# Side-chain choices in a minibinder against acetyltransferase PA3944

This site on acetyltransferase PA3944 from *Pseudomonas aeruginosa* posed a mixed chemical problem. Aromatic and aliphatic side chains on its strands and loops lay beside helices rich in charged and polar groups. A binder had to cover the greasy surface while compensating any polar groups it pulled out of water.

Target sequence: MNANLPPSAISELHGPRLLLRAWRDSDREAFAEMCADPQVMEFFPSVLDRAQSDALVDRVQAHFAERGYGPWALELPGEAAFIGFTGLFDVTMDVHFAPTVEIGWRLAPAYWGRGLAREAAETALDFAFERLRLPEVVAFTTPPNRRSWGLMERLGMRRDPAEDFDHPLLAADHPMRRHILYRVDAARWAER

Starting minibinder, 77 residues: SDDTDPNDPNSPAGRARQKFEDSYANATKSVQKRFGKKYKQMKKDGKDSKDNVKKLLKQLKDNLLWVKMIKFGVIFM

Predicted complex (target, then binder):
């Protein structure tokens, strides 16, 4: 267990424009604003209140402490202290592809359409395959979330429709229950 | 039209209360403690109308789901 790693041991990652860094207490207000925004949370079952967004930050921090990686806070040096998050998270829920590591992203709307989510994701995938030596990383989303699966495709991830699944935490009749699965392995990432 | 007794279990408020109580019974102890206190106070104040109970039920269901989502680290969708 990596629970004894100090916060300063968390790798900072650098893209051409972005800093992927450890979370700061000062990020919580901006993150809460994102989680309360229906535009940001369109493909989630509900928006979050402050207590819920803080609990999610605590869970992210716990993941870093346990695993040495997680969803990094995104900073644009010289422009914005916090614009969202991108990174890696262990998948332990009851799905056909667990256990594995997923990649994901969520940015504030002001920063959409600038290639920043792609830059952050490429930076995180480089870390996943080069530093962690993971054999594979997955991503999943709902079919209507074209912005998200479009990015998965631009990253070179591939989908097999036979692997579509129902999210195990959503009721069978929930409108968001059906999800699509993308994968990329280390060999494909090295050849891109 | 003649509205039935709001304390009647078959009234709109009564059905809403039953739906809340069913969801509550399946909640974890920590969620039960939080939402049981809210529900008990709502009833004590005479504020357990259909709309208020439905609002509390939505809050309970959202909280139940997010407890699980946070536990499993579901932050990307």
């Amino acid at each position: 267990m990596n629970a004894n790693l100090p916060p300063s041991a968390i790798s900072e990652l650098h893209g051409p424009r972005l800093l992927l860094r450890a979370w700061r207490d000062s990020d919580r207000e901006a993150f809460a604003e994102m989680c309360a925004d229906p535009q940001v949370m369109e493909f989630f079952p509900s928006v979050l209140d402050r207590a819920q967004s803080d609990a999610l930050v605590d869970r992210v921090q716990a993941h870093f402490a346990e695993r040495g990686y997680g969803p990094w806070a995104l900073e644009l040096p010289g422009e914005a202290a916090f614009i969202g998050f991108t990174g890696l998270f262990d998948v332990t829920m009851d799905v056909h592809f667990a256990p594995t590591v997923e990649i994901g992203w969520r940015l504030a709307p002001a920063y959409w359409g600038r290639g920043l989510a792609r830059e952050a994701a490429e930076t995180a995938l480089d870390f996943a395959f080069e530093r962690l030596r993971l054999p594979e990383v997955v991503a999943f989303t709902t079919p209507p979330n074209r912005r998200s699966w479009g990015l998965m495709e631009r990253l070179g991830m591939r989908r097999d429709p036979a692997e579509d699944f129902d999210h195990p935490l959503l009721a069978a009749d929930h409108p968001m229950r059906r999800h699509i699965l993308y994968r990329v392995d280390a060999a494909r990432w090295a050849e891109r | 039209s003649d509205d039935t007794d709001p304390n009647d279990p078959n009234s709109p408020a009564g059905r809403a209360r039953q739906k809340f109580e069913d969801s509550y019974a399946n909640a974890t102890k920590s969620v039960q403690k939080r939402f049981g206190k809210k529900y008990k106070q709502m009833k004590k104040d005479g504020k357990d109308s259909k709309d208020n109970v439905k609002k509390l039920l939505k809050q309970l269901k959202d909280n139940l789901l997010w407890v699980k989502m946070i536990k499993f680290g579901v932050i990307f969708m």

All structures, and all verdicts on whether binding rose, fell or held, were computed rather than measured. Each trial was built on the running best and compared with it.

## Trial 1: p.Phe72Lys

With p.Phe72Lys, predicted binding was far stronger, and the variant became the running best. In the binder's second helix, Phe72 had rested against target Met93 and Leu169, whereas lysine kept only Leu169. Elsewhere, binder Ser30 and Asp62 gained hydrogen bonds to target Asp49 and His174, respectively.

Lysine offers a hydrocarbon stem with a water-loving tip, which may have suited this spot better than a ring, although the shifts elsewhere could also have contributed.

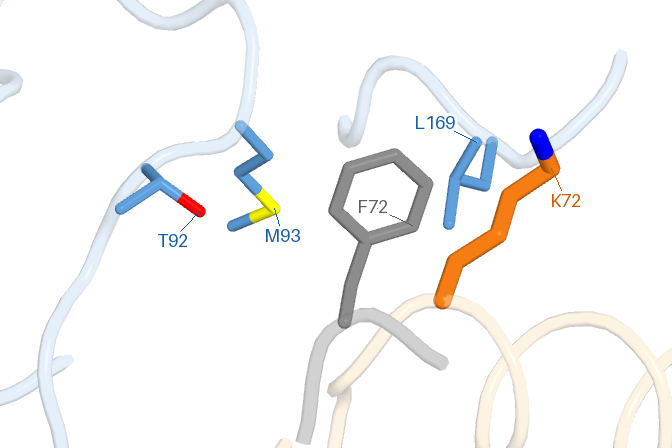
Binder p.Phe72Lys near target Thr92, Met93 and Leu169, with the old side chain gray, the new one orange and target residues blue. Only one of the repeated predictions is pictured each time, with dashes for its possible hydrogen bonds; the text counts only contacts that most of the models share.

## Trial 2: p.Asp62Trp + p.Lys72Phe + p.Gly73Pro

The combination p.Asp62Trp + p.Lys72Phe + p.Gly73Pro made predicted binding far weaker and was dropped. The binder could not be placed reliably, so its new contacts were unknown.

The mutations removed the carboxylate that had bonded to target His174, reversed the favorable lysine substitution and put a rigid proline in the loop after the second helix. Any of these could have hurt, and their shares could not be separated.

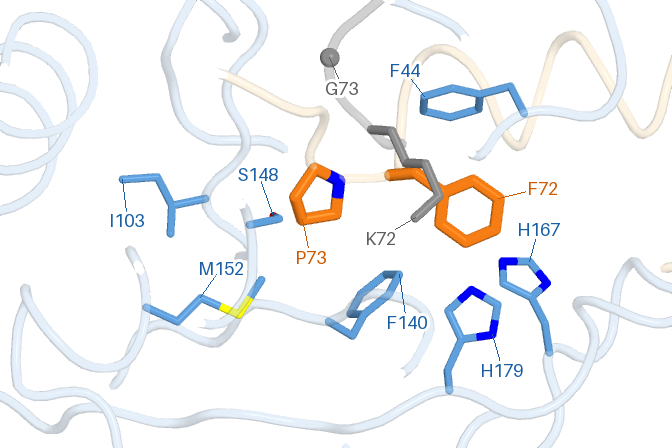
Binder p.Lys72Phe + p.Gly73Pro, with the old binder overlaid on the new pose, among target residues including Phe44, Ile103, Phe140 and His167.

## Trial 3: p.Asn63Asp

Predicted binding was far weaker after p.Asn63Asp, so asparagine stayed. From the second helix, binder Asn63 had hydrogen-bonded to target Ser46, Gln52 and the backbone of Val47. Aspartate retained only the bond to Gln52.

The residues are similar in shape, but an amide can donate hydrogen bonds and a carboxylate cannot. Losing that donor, while bringing a charge into the interface, was the likely cost.

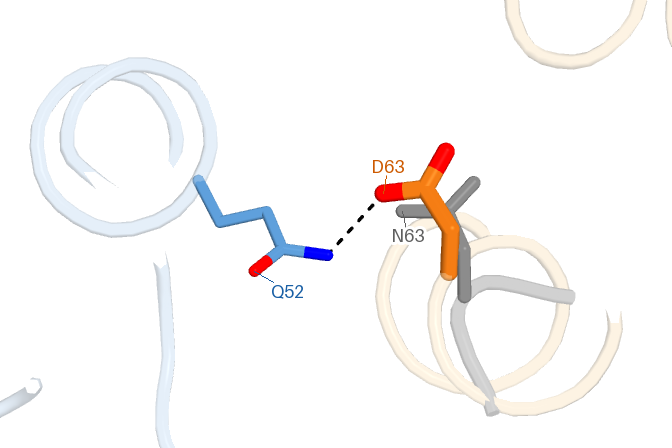
Binder p.Asn63Asp beside target Gln52, with the old binder superimposed on the new pose.

## Trial 4: p.Ser1Asp + p.Ala13Val + p.Trp66Ala

Together, p.Ser1Asp + p.Ala13Val + p.Trp66Ala gave stronger predicted binding, and all were carried forward. Binder residue 1 had no lasting contact in either form. Val13, in the first helix, reached target Glu66, where alanine had lacked a steady partner. In the second helix, Trp66 had touched target Met41, Phe44, Pro45 and Leu48, while alanine met only Phe44.

Binder Arg34 also gained a salt bridge to target Asp49. Removing the indole may have let the helices settle differently, but no single mutation could be credited.

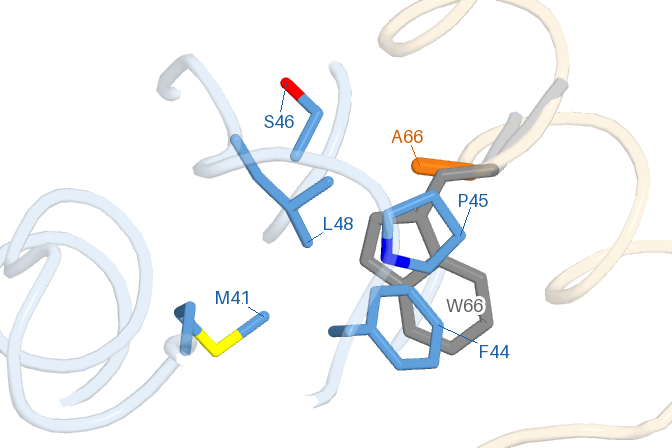
Binder p.Trp66Ala with target Met41, Phe44, Pro45, Ser46 and Leu48.

## Trial 5: p.Ala66Leu

The mutation p.Ala66Leu weakened predicted binding and was set aside. Leucine traded alanine's contact with target Phe44 for Pro45, Ser46 and Leu48. Meanwhile, binder Asn63 lost its hydrogen bonds to target Ser46 and the Val47 backbone.

Bulk here plausibly disturbed the polar contacts a helical turn away. A preference for a small residue also fitted the earlier replacement of tryptophan.

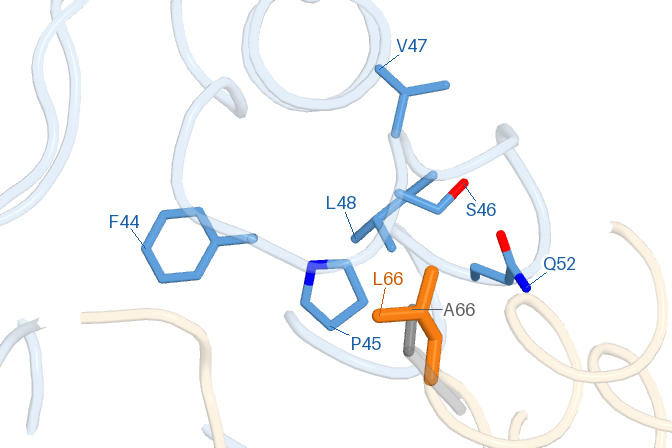
Binder p.Ala66Leu with target Phe44, Pro45, Ser46, Val47, Leu48 and Gln52.

## Trial 6: p.Met77Phe

With p.Met77Phe, predicted binding came out weaker, and methionine was retained. This C-terminal binder residue had lain against target Phe44, with a backbone hydrogen bond to Thr141. Phenylalanine kept both and added target Phe43, Pro45 and Met176.

However, binder Ile75 lost its backbone hydrogen bond to target Arg106, and binder Phe76 lost touch with target Glu102. Accommodating the ring may have pulled the rest of the tail out of position.

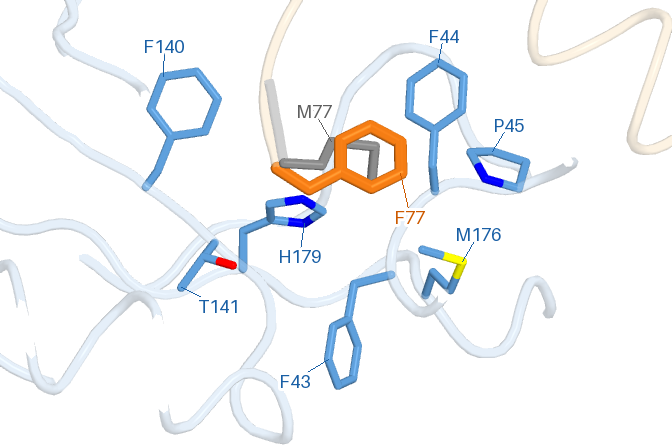
Binder p.Met77Phe among target residues including Phe43, Phe44, Pro45, Thr141 and Met176.

## Trial 7: p.Val13Ala + p.Ile70Phe + p.Lys72Phe

Introducing p.Val13Ala + p.Ile70Phe + p.Lys72Phe left predicted binding far weaker, and the running best stood. No trustworthy arrangement of the complex emerged.

Beforehand, binder Ile70 in the second helix had nestled against target Leu48 and Leu56, its backbone bonded to Arg59. A ring might have crowded that space. Yet the variant also trimmed the valine that met target Glu66 and restored the unfavorable binder Phe72, so position 70 could not be blamed alone.

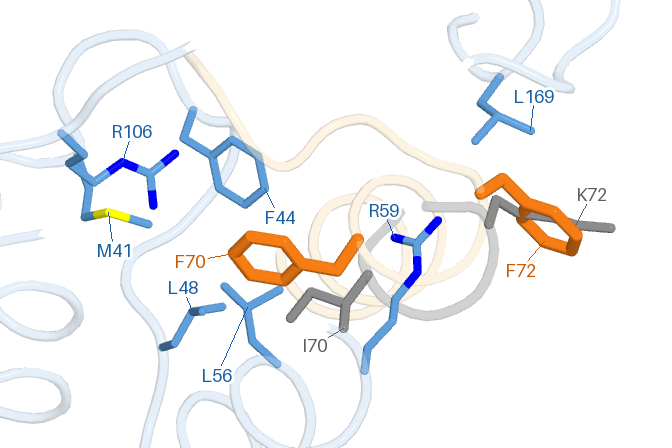
Binder p.Ile70Phe + p.Lys72Phe with target residues including Leu48, Leu56, Arg59 and Leu169.

## Trial 8: p.Ala16Trp

Weaker predicted binding followed p.Ala16Trp, which was not kept. Ala16, in the binder's first helix, had only grazed target Ala62 and Ala65, and tryptophan found no stable partner.

Farther away, binder Met69 exchanged target Leu169 and Leu170 for His167. The indole may have shifted the binder, but the local contacts did not clearly explain the loss.

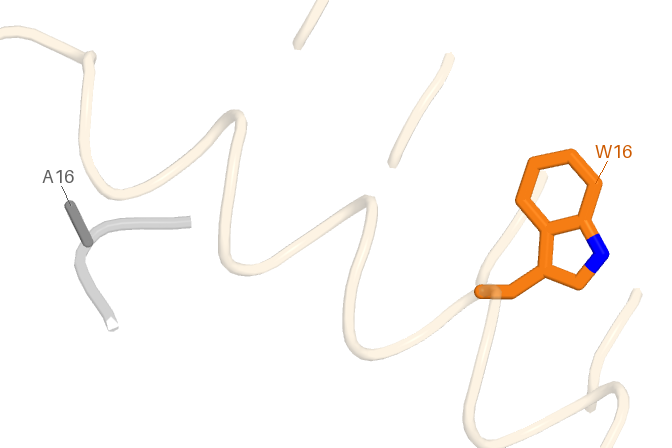
Binder p.Ala16Trp, with the old binder overlaid on the new pose and no target residue near enough to draw.

## Trial 9: p.Leu65Phe

The p.Leu65Phe variant had weaker predicted binding and was discarded. Leu65, in the binder's second helix, had contacted target Pro45 and Leu170. Phenylalanine held these and extended to Ala171 and His174.

Elsewhere, the salt bridge from binder Arg34 to target Asp49 disappeared, as did the contact between binder Phe76 and target Glu102. Those losses perhaps outweighed the wider local coverage.

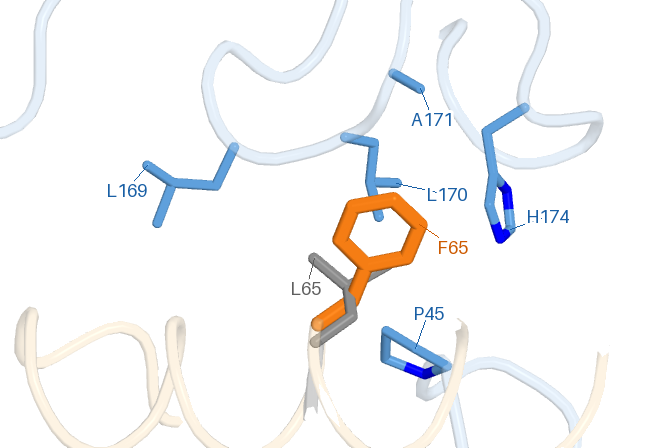
Binder p.Leu65Phe with target Pro45, Leu169, Leu170, Ala171 and His174.

## Trial 10: p.Phe20Ala

Predicted binding became far stronger with p.Phe20Ala, making this the running best. In the binder's first helix, Phe20 had leaned on target Ala55, Asp58 and Arg59, whereas alanine touched only Asp58.

Along the same helix, binder Arg17, Tyr24 and Ala27 gained contacts with target Glu66, Arg59 and Ala51, respectively. The ring had probably propped the helix away from a largely charged surface. The gain came even though binder Asn63 lost its bonds to target Ser46 and Val47, so those were not indispensable in every setting.

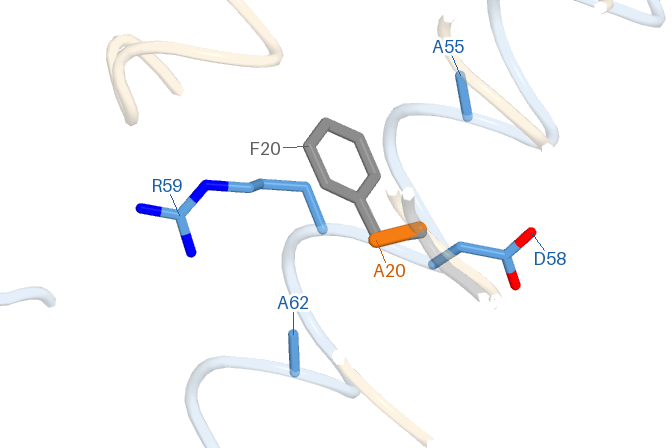
Binder p.Phe20Ala with target Ala55, Asp58, Arg59 and Ala62.

## Trial 11: p.Val31Ser

After p.Val31Ser, predicted binding was essentially unchanged, and valine stayed. Val31, in the binder's first helix, had sat against target Gln52, while serine merely brushed Asp49 and Gln52.

Binder Arg34 lost a hydrogen bond to target Gln52 as the backbone of binder Ala27 gained one. Either the valine contact mattered little or such exchanges made up for it.

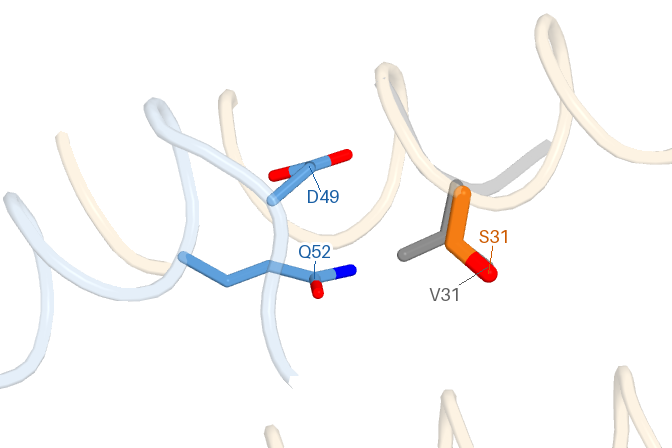
Binder p.Val31Ser beside target Asp49 and Gln52.

## Trial 12: p.Val31Tyr

At the same position, p.Val31Tyr gave slightly weaker predicted binding and was not adopted. Tyrosine replaced valine's contact with only glancing approaches to target Asp49 and Gln52, and binder Ser30 lost its hydrogen bond to target Asp49.

Taken with serine, this suggested a fairly tolerant position where a large ring added nothing useful.

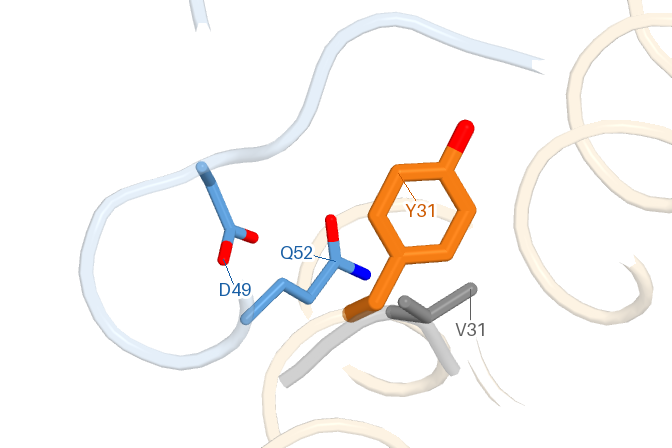
Binder p.Val31Tyr beside target Asp49 and Gln52.

## Trial 13: p.Ala27His

With p.Ala27His, predicted binding was far weaker, so alanine remained. Ala27, in the binder's first helix, had fitted against target Ala51 and Gln52. Histidine kept Gln52 and hydrogen-bonded to it, but gave up Ala51.

Binder Arg17 and Tyr24 also lost their packing against target Glu66 and Arg59. The imidazole may have wedged the helices apart at a cost the new bond could not repay.

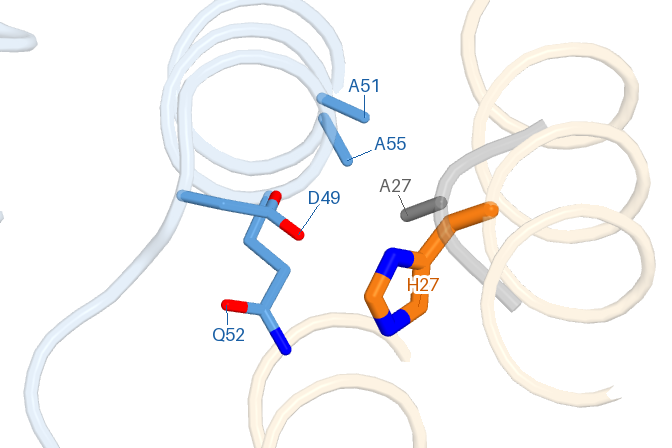
Binder p.Ala27His with target Asp49, Ala51, Gln52 and Ala55.

## Trial 14: p.Ser49Asp + p.Leu65Ile + p.Met77Pro

The set p.Ser49Asp + p.Leu65Ile + p.Met77Pro left predicted binding about level and was not carried forward. Binder loop residue 49 made no persistent contact before or after. Binder Ile65 kept leucine's contact with target Pro45 and added Leu170, while binder Pro77 met target Ser148 instead of Phe44.

Each change may have been tolerated, or gains and losses may have cancelled.

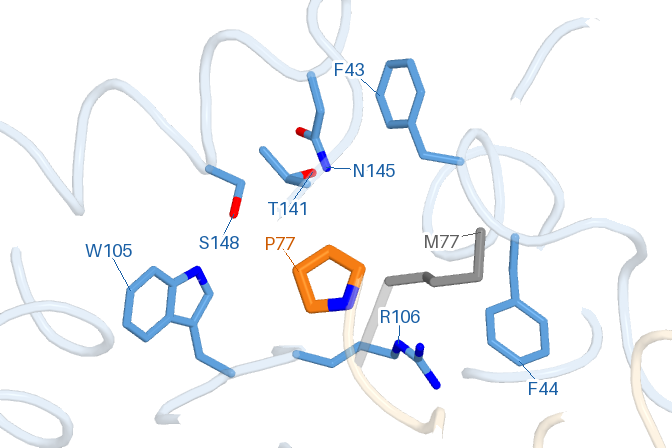
Binder p.Met77Pro among target residues including Phe44, Thr141, Asn145 and Ser148.

## The resulting design and the target's preferences

The overall best came from trial 10 and carried p.Ser1Asp + p.Ala13Val + p.Phe20Ala + p.Trp66Ala + p.Phe72Lys. Its predicted binding was far stronger than the start's, and its interface was modelled with confidence.

Final sequence: DDDTDPNDPNSPVGRARQKAEDSYANATKSVQKRFGKKYKQMKKDGKDSKDNVKKLLKQLKDNLLAVKMIKKGVIFM

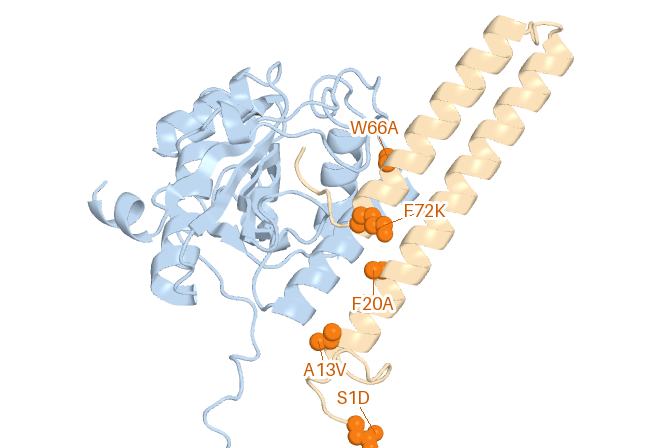
The whole final complex, with the target pale blue, the binder pale orange and side chains that differ from the start as orange spheres.

Along the binder's first helix, the predictions favored small side chains at positions 16, 20 and 27, facing the target helix that runs through Ala51 and Ala62. Polar contacts accompanied them: binder Arg17 and Arg34 formed salt bridges with target Glu66 and Asp49, and binder Ser23 and Ser30 hydrogen-bonded to target Asp58 and Asp49.

In the second helix, they favored a neutral amide over a carboxylate at 63, alanine over leucine at 66 and lysine over phenylalanine at 72. Binder Leu65, Met69 and Ile70 supplied nonaromatic hydrophobic contact. In the tail, binder Ile75 and Phe76 covered the patch around target Phe85 and Phe89, although neither was varied.

The predictions argued against aromatic side chains at binder positions 16, 20, 27, 65, 72 and 77. Extra local contact often came with losses elsewhere, and the favored side chains were those that appeared to let both helices and the tail sit against the target together.